Engineer: The binder covers a surface formed mostly by loops of the target, a NUDIX domain-containing protein from a Flavobacteriales bacterium.

Target: MSKLGAIVVILDKDNKVLILRRAPGDYWGGDKWAYPGGKIETGETPEQAAIRETKEETTLTVSNLKEIELGLDKPVSAYYTRDYNGNVKIDFEHTDWAWAGMDEIKNYDLAPDTYVMYEWALNNG

Starting minibinder: MSSEERIDEIQRELRAFYIAVKKAIGESEEISEEEKPAAYDELREEIRRIIAEARREAEEEEEAAQ

Structure prediction before any mutation:
């Protein structure tokens, strides 16, 4: 399998997406804002990993994930959904969270490809 | 303190610890750059195990109180 991680773009009723701010000290991407997600564990599908990591990182339960097909040459499977339950509580890996709309999301220091995935999810979900 | 509040407090305390230890790993000259990703992963997994155990203990306490 060429995919090492999985993420999920969660859209709310106002078409805002959930983004999380990574804790500082991570030399790969500390302090940047990104979608919930993480590494795919042995025996998991990428979709299962996205659901598990979202629950761990935000306490949200997500379902009805659909694949984002952007053709990016990246080792990450990306999904989107509007179906979530619960209220956001972030885990120890993150310092902040926000529901961000199209008119405000570029004000965040985003991880690579975060904006293009949001744009895709809005156009296709 | 409720079980939910106790877990939230543990998350905050472990976040501070996580940030401090990640910085130490990143600044270390004893850990090669090649080894640092694995060290970060091991730290994260250990903290997740601590939280998972705390959640199990909270669940057991709630069941015993019923």
């Amino acid at each position: 399998m060429s995919k090492l991680g999985a993420i999920v773009v969660i859209l709310d009723k106002d078409n805002k997406v959930l983004i999380l701010r990574r804790a500082p000290g991570d030399y790969w991407g500390g302090d940047k804002w990104a979608y919930p997600g993480g590494k795919i564990e042995t025996g998991e599908t990428p979709e299962q990993a996205a659901i598990r990591e979202t629950k761990e990182e935000t306490t949200l339960t997500v379902s009805n994930l659909k694949e984002i097909e952007l053709g990016l040459d990246k080792p990450v499977s990306a999904y989107y959904t509007r179906d979530y339950n619960g209220n956001v509580k972030i885990d120890f890996e993150h310092t902040d969270w926000a529901w961000a709309g199209m008119d405000e999301i570029k004000n965040y220091d985003l991880a690579p490809d975060t904006y293009v995935m949001y744009e895709w999810a809005l156009n296709n979900g | 303190m409720s079980s939910e509040e106790r877990i939230d407090e543990i998350q905050r305390e472990l976040r501070a610890f996580y940030i401090a230890v990640k910085k130490a790993i990143g600044e270390s000259e004893e850990i090669s750059e090649e080894e640092k990703p694995a060290a970060y992963d091991e730290l994260r997994e250990e903290i997740r195990r601590i939280i998972a155990e705390a959640r199990r203990e909270a669940e057991e306490e709630e069941e015993a109180a019923q």

How do they meet?

Analyst: The binder's first helix lies across the target's Lys89 to Thr95 stretch and its Ala23 to Asp26 loop. The second reaches target Tyr27, Glu53, Phe92 and Glu93. All structures and outcomes here are computed predictions, not measurements, and real binding may differ.

Engineer: What happens with alanine in place of Ile19 and leucine in place of Tyr40?

Analyst: This mutant is expected to be a much weaker binder. On the first helix, Ile19 rests against target Ala23 and Pro24, which alanine fails to reach. On the second, leucine gives up Tyr40's contact with target Tyr27. New polar contacts elsewhere apparently cannot make up for the lost packing.

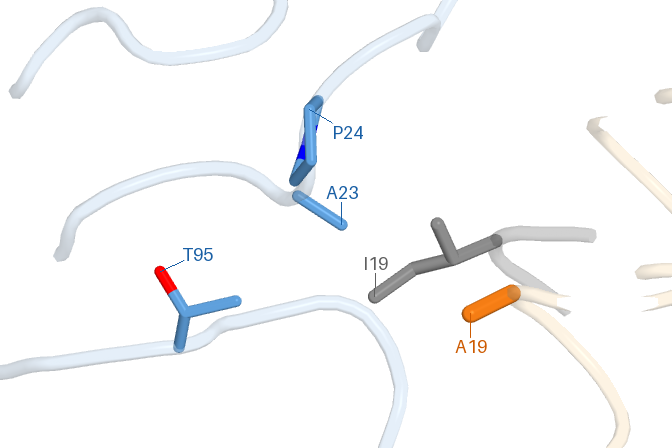
Alanine in place of Ile19 near target Ala23, Pro24 and Thr95, with the old side chain gray, the new orange and target residues blue. These views use one predicted model apiece and draw its polar contacts as dashes; the text follows the consensus of the predictions, so the two can differ.

Engineer: And tryptophan in place of Lys22, with aspartate in place of Glu35?

Analyst: A stronger binder is expected, making this the best design so far. Lys22 lies against target Gly25 and Asp26, whereas tryptophan covers Pro24 and Gly25, a patch that may suit a nonpolar group. Binder Tyr18 also gains a hydrogen bond to the target's Pro24 backbone. Position 35 makes no lasting contact, though its effect isn't isolated.

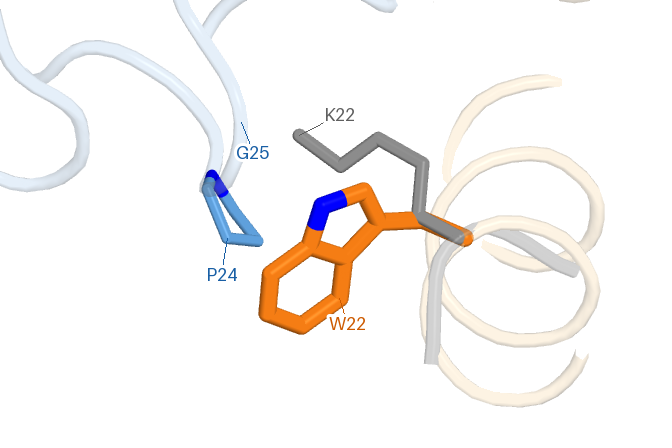
Tryptophan in place of Lys22 beside target Pro24 and Gly25, with the old binder overlaid on the new pose.

Engineer: What about glutamate in place of Asp8, phenylalanine in place of Tyr18 and serine in place of Ala20?

Analyst: The prediction is a far weaker binder. Phe18 keeps target Phe92 but loses Ala23 and, lacking a hydroxyl, the bond to Pro24. Position 8 still meets target Lys89, and position 20 stays off the interface. No single substitution can be blamed.

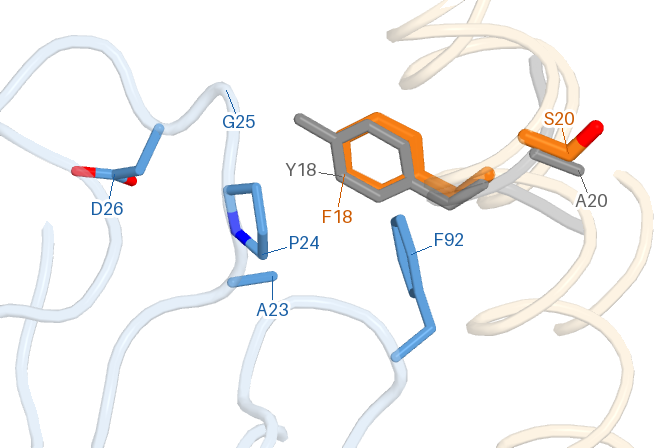
Phenylalanine in place of Tyr18 and serine in place of Ala20, with target Ala23, Pro24 and Phe92.

Engineer: Methionine in place of Leu14, leucine in place of Trp22 and alanine in place of Glu60?

Analyst: That is expected to be a stronger binder, and all three carry forward. Leu22 touches only target Gly25, position 14 still just grazes target Phe92, and position 60 contacts nothing. The benefit may be indirect, since binder Tyr18, Ile19 and Pro37 now settle against target Glu93, Ala23 and Tyr27, respectively.

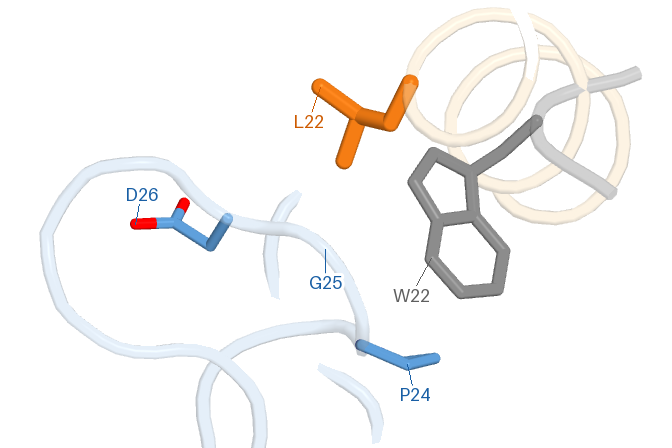
Leucine in place of Trp22, beside target Pro24, Gly25 and Asp26.

Engineer: How about phenylalanine in place of Glu4, tyrosine in place of Arg44 and phenylalanine in place of Ile51?

Analyst: Expect a much weaker binder, with no reliable placement on the target. The mutant removes Glu4's salt bridge to target Lys89 and Arg44's to target Glu93. Rings at 44 and 51 might also crowd target Phe92, but that is conjecture.

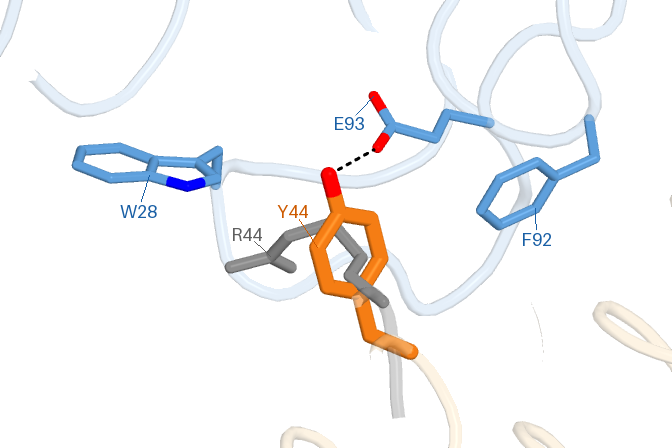
Tyrosine in place of Arg44, with target Trp28, Phe92 and Glu93.

Engineer: What does aspartate in place of Glu4 do, alongside alanine in place of Glu63?

Analyst: It is expected to be an equally good binder, more or less, and neither is kept. The shorter aspartate loses the salt bridge to target Lys89, suggesting that bridge is dispensable. Position 63 lies away from the interface.

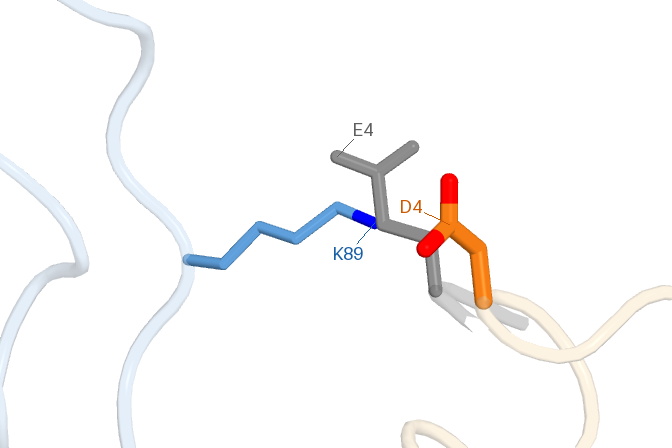
Aspartate in place of Glu4, near target Lys89.

Engineer: And asparagine in place of Gln11, with histidine in place of Arg48?

Analyst: This pair is predicted to make a weaker binder. Asn11 keeps glutamine's contacts and adds a hydrogen bond to the target's Ile90 backbone. His48 hydrogen-bonds to target Glu93 but loses arginine's salt bridges to target Glu53, Glu57 and Glu93. A short, mostly neutral side chain probably serves that acidic patch poorly.

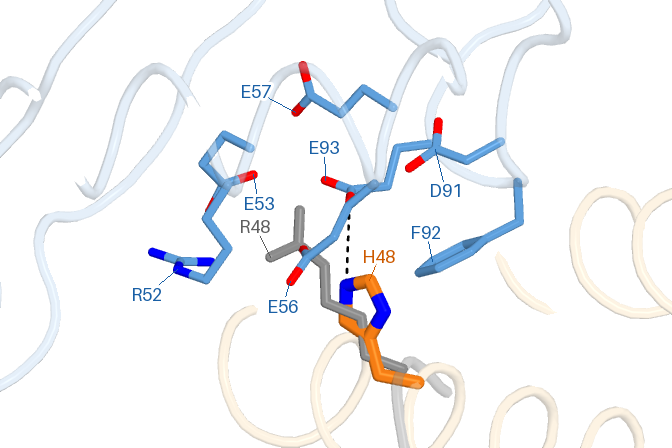
Histidine in place of Arg48, with target Glu53, Glu57, Phe92 and Glu93.

Engineer: Isoleucine in place of Glu4 and lysine in place of Arg15?

Analyst: A weaker binder is expected. Arg15 hydrogen-bonds to the target backbone at Asp91 and His94, while lysine holds only the His94 bond and leaves Thr95. Ile4 cannot pair with target Lys89, but losing that bridge was tolerated before, so arginine's branched tip seems the greater loss.

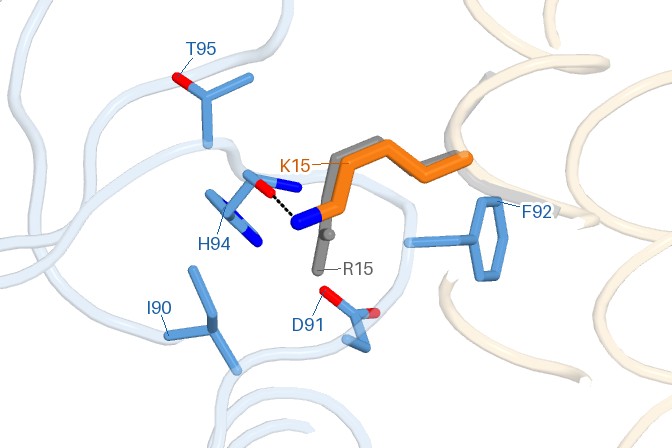
Lysine in place of Arg15, with target Asp91, Phe92, His94 and Thr95.

Engineer: What about arginine in place of Glu4, glutamine in place of Pro37 and phenylalanine in place of Tyr40?

Analyst: Compared with the best design so far, it should be a weaker binder by prediction. Positions 37 and 40 both lie against target Tyr27, and glutamine adds a hydrogen bond to it. Arg4, however, brings positive charge beside target Lys89, plausibly turning attraction into repulsion.

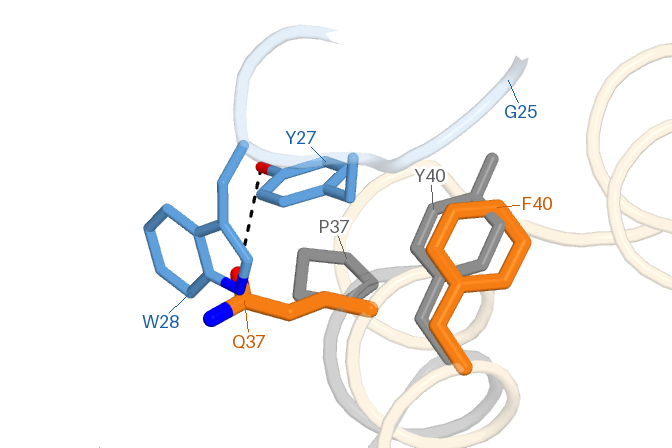
Glutamine in place of Pro37 and phenylalanine in place of Tyr40, with target Gly25, Tyr27 and Trp28.

Engineer: Asparagine in place of Asp8, arginine in place of Gln11 and lysine in place of Leu22?

Analyst: This is expected to be a far weaker binder, and its position on the target is uncertain. Asp8's salt bridge to target Lys89 is removed, along with the glutamine that bonds to the target's Phe92 backbone and the leucine over its Gly25. Any of these could matter.

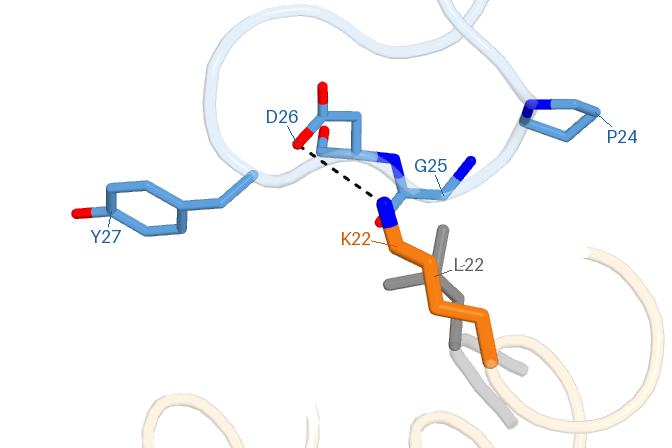
Lysine in place of Leu22, with target Pro24, Gly25 and Asp26.

Engineer: Take methionine in place of Leu22, leucine in place of Glu46 and arginine in place of the binder's Glu57.

Analyst: The expected result is a weaker binder. Met22 keeps target Gly25 and adds Asp26, while the other two make no lasting contact. The contacts don't explain the decline.

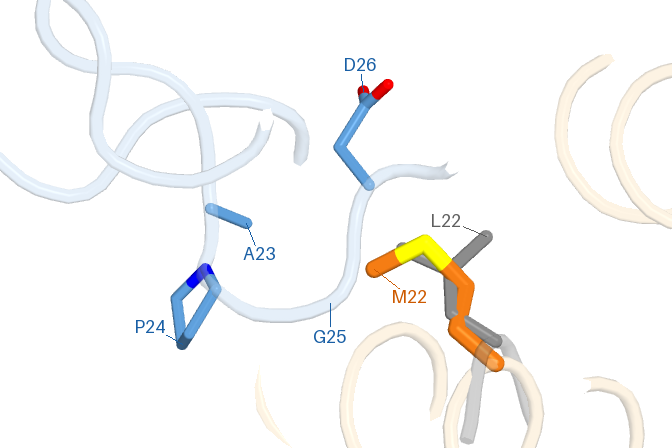
Methionine in place of Leu22, beside target Ala23 to Asp26.

Engineer: And arginine in place of Leu22, with lysine in place of both Arg44 and Arg48?

Analyst: That mutant is also expected to be a weaker binder, despite a salt bridge from the new arginine to target Asp26. Lys44 loses its bridge to target Glu93, and Lys48 pairs with target Glu56 instead of Glu53, Glu57 and Glu93. Lysine may span these acids less well than arginine.

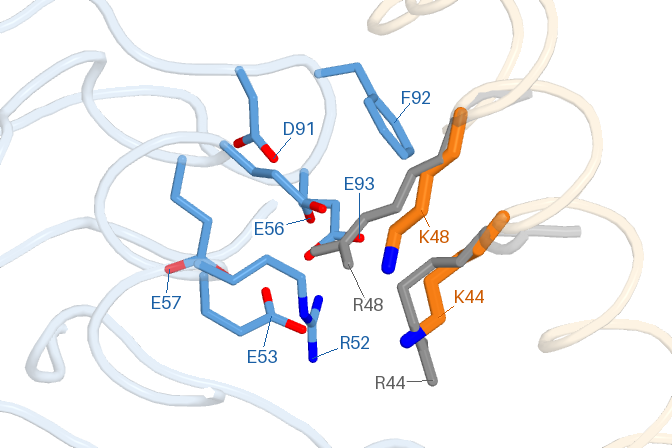
Lysine in place of Arg48 and Arg44, with target Glu53, Glu56, Glu57 and Glu93.

Engineer: What about phenylalanine in place of Tyr18, glycine in place of Tyr40 and valine in place of Ile51?

Analyst: Together they are expected to give a stronger binder, now the best design so far. Phe18 keeps target Ala23, Phe92 and Glu93, so the substitution seen in an earlier, much poorer mutant is acceptable here. Gly40 leaves target Tyr27 and Val51 only brushes Phe92. Meanwhile binder Met14 and Lys36 reach target Phe92 and Tyr27, respectively, and binder Arg44 adds a salt bridge to target Asp26. Smaller side chains may let the helices seat better.

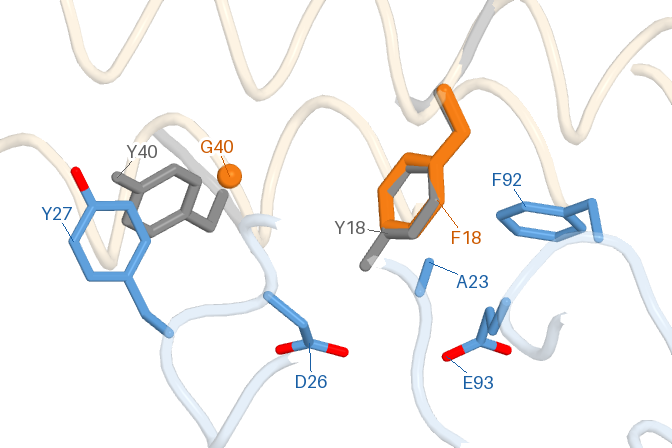
Phenylalanine in place of Tyr18 and glycine in place of Tyr40, with target Ala23, Tyr27, Phe92 and Glu93.

Engineer: Threonine in place of Ser2 and serine in place of Gly40?

Analyst: A comparable binder is predicted, so the design stays unchanged. Neither position holds the target before or after, and binder Lys36 slips off target Tyr27 at little apparent cost.

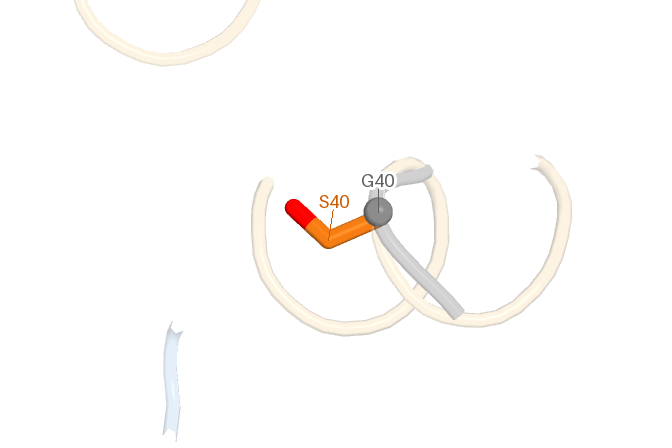
Serine in place of Gly40, with no target residue near enough to draw.

Engineer: How about lysine in place of Arg15, threonine in place of Ile19 and tyrosine in place of Arg44?

Analyst: It is expected to be a much weaker binder, with no trustworthy bound arrangement. The replaced residues supply bonds to the target's Asp91 and His94 backbone, packing against its Ala23 and Pro24, and salt bridges to its Asp26 and Glu93. Disturbing them together probably loosens the hold on both loops.

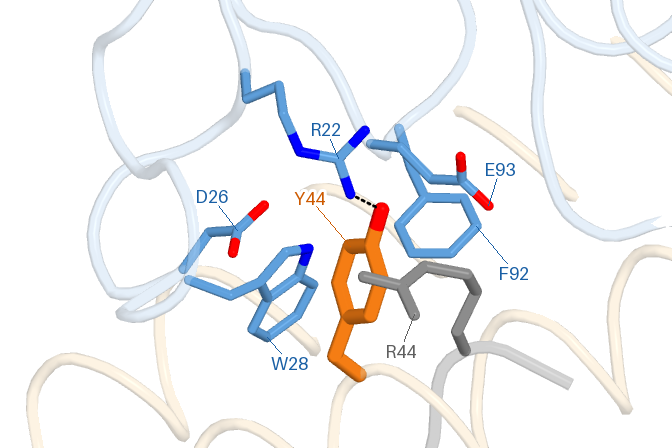
Tyrosine in place of Arg44, with target Asp26, Trp28, Phe92 and Glu93.

Engineer: And glutamine in place of Glu4, leucine in place of Asp8 and lysine in place of Arg44?

Analyst: Expect a binder of similar strength, and none is adopted. Gln4 hydrogen-bonds to target Lys89 and Leu8 leans on it, without salt bridges. Lys44 leaves target Phe92 but keeps the bridges to Asp26 and Glu93, suggesting positive charge can suffice there.

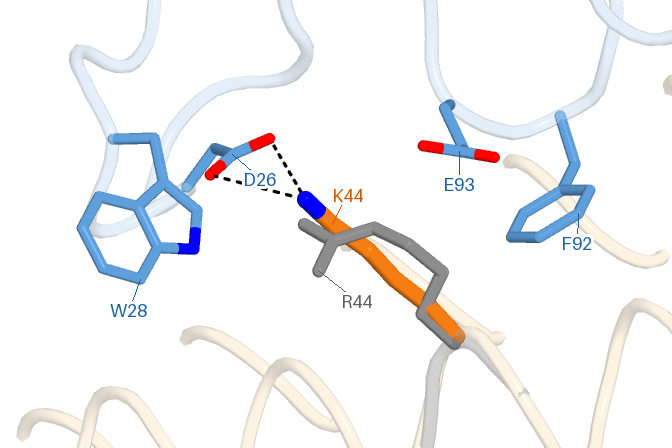
Lysine in place of Arg44, with target Asp26, Phe92 and Glu93.

Engineer: Which design is best overall?

Analyst: The one with Met14, Phe18, Leu22, Asp35, Gly40, Val51 and Ala60. It is expected to be a far stronger binder than the start, with a confidently modelled interface.

Final design: MSSEERIDEIQREMRAFFIAVLKAIGESEEISEEDKPAAGDELREEIRRIVAEARREAEAEEEAAQ

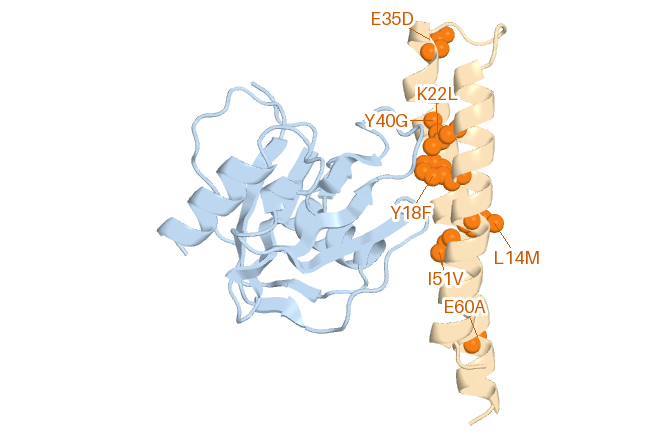
The whole final complex, with the target pale blue, the binder pale orange and side chains that differ from the start as orange spheres.

Engineer: What does this target want from a binder?

Analyst: The predictions favor surrounding target Phe92 with nonpolar side chains, here binder Met14, Phe18 and Ile47, while Gln11 and Arg15 hydrogen-bond to that loop's backbone. They favor hydrophobic Ile19 and Leu22 against the target's Ala23 to Gly25 stretch, with a positive charge at binder position 44 and arginine at 48 facing its acids. Small residues are acceptable at 40, and salt bridges to target Lys89 look optional.

Because substitutions come in groups, the cautions are inferences: avoid shrinking binder Ile19, replacing Arg15 or Arg48, putting an aromatic ring at 44, or placing positive charge beside target Lys89.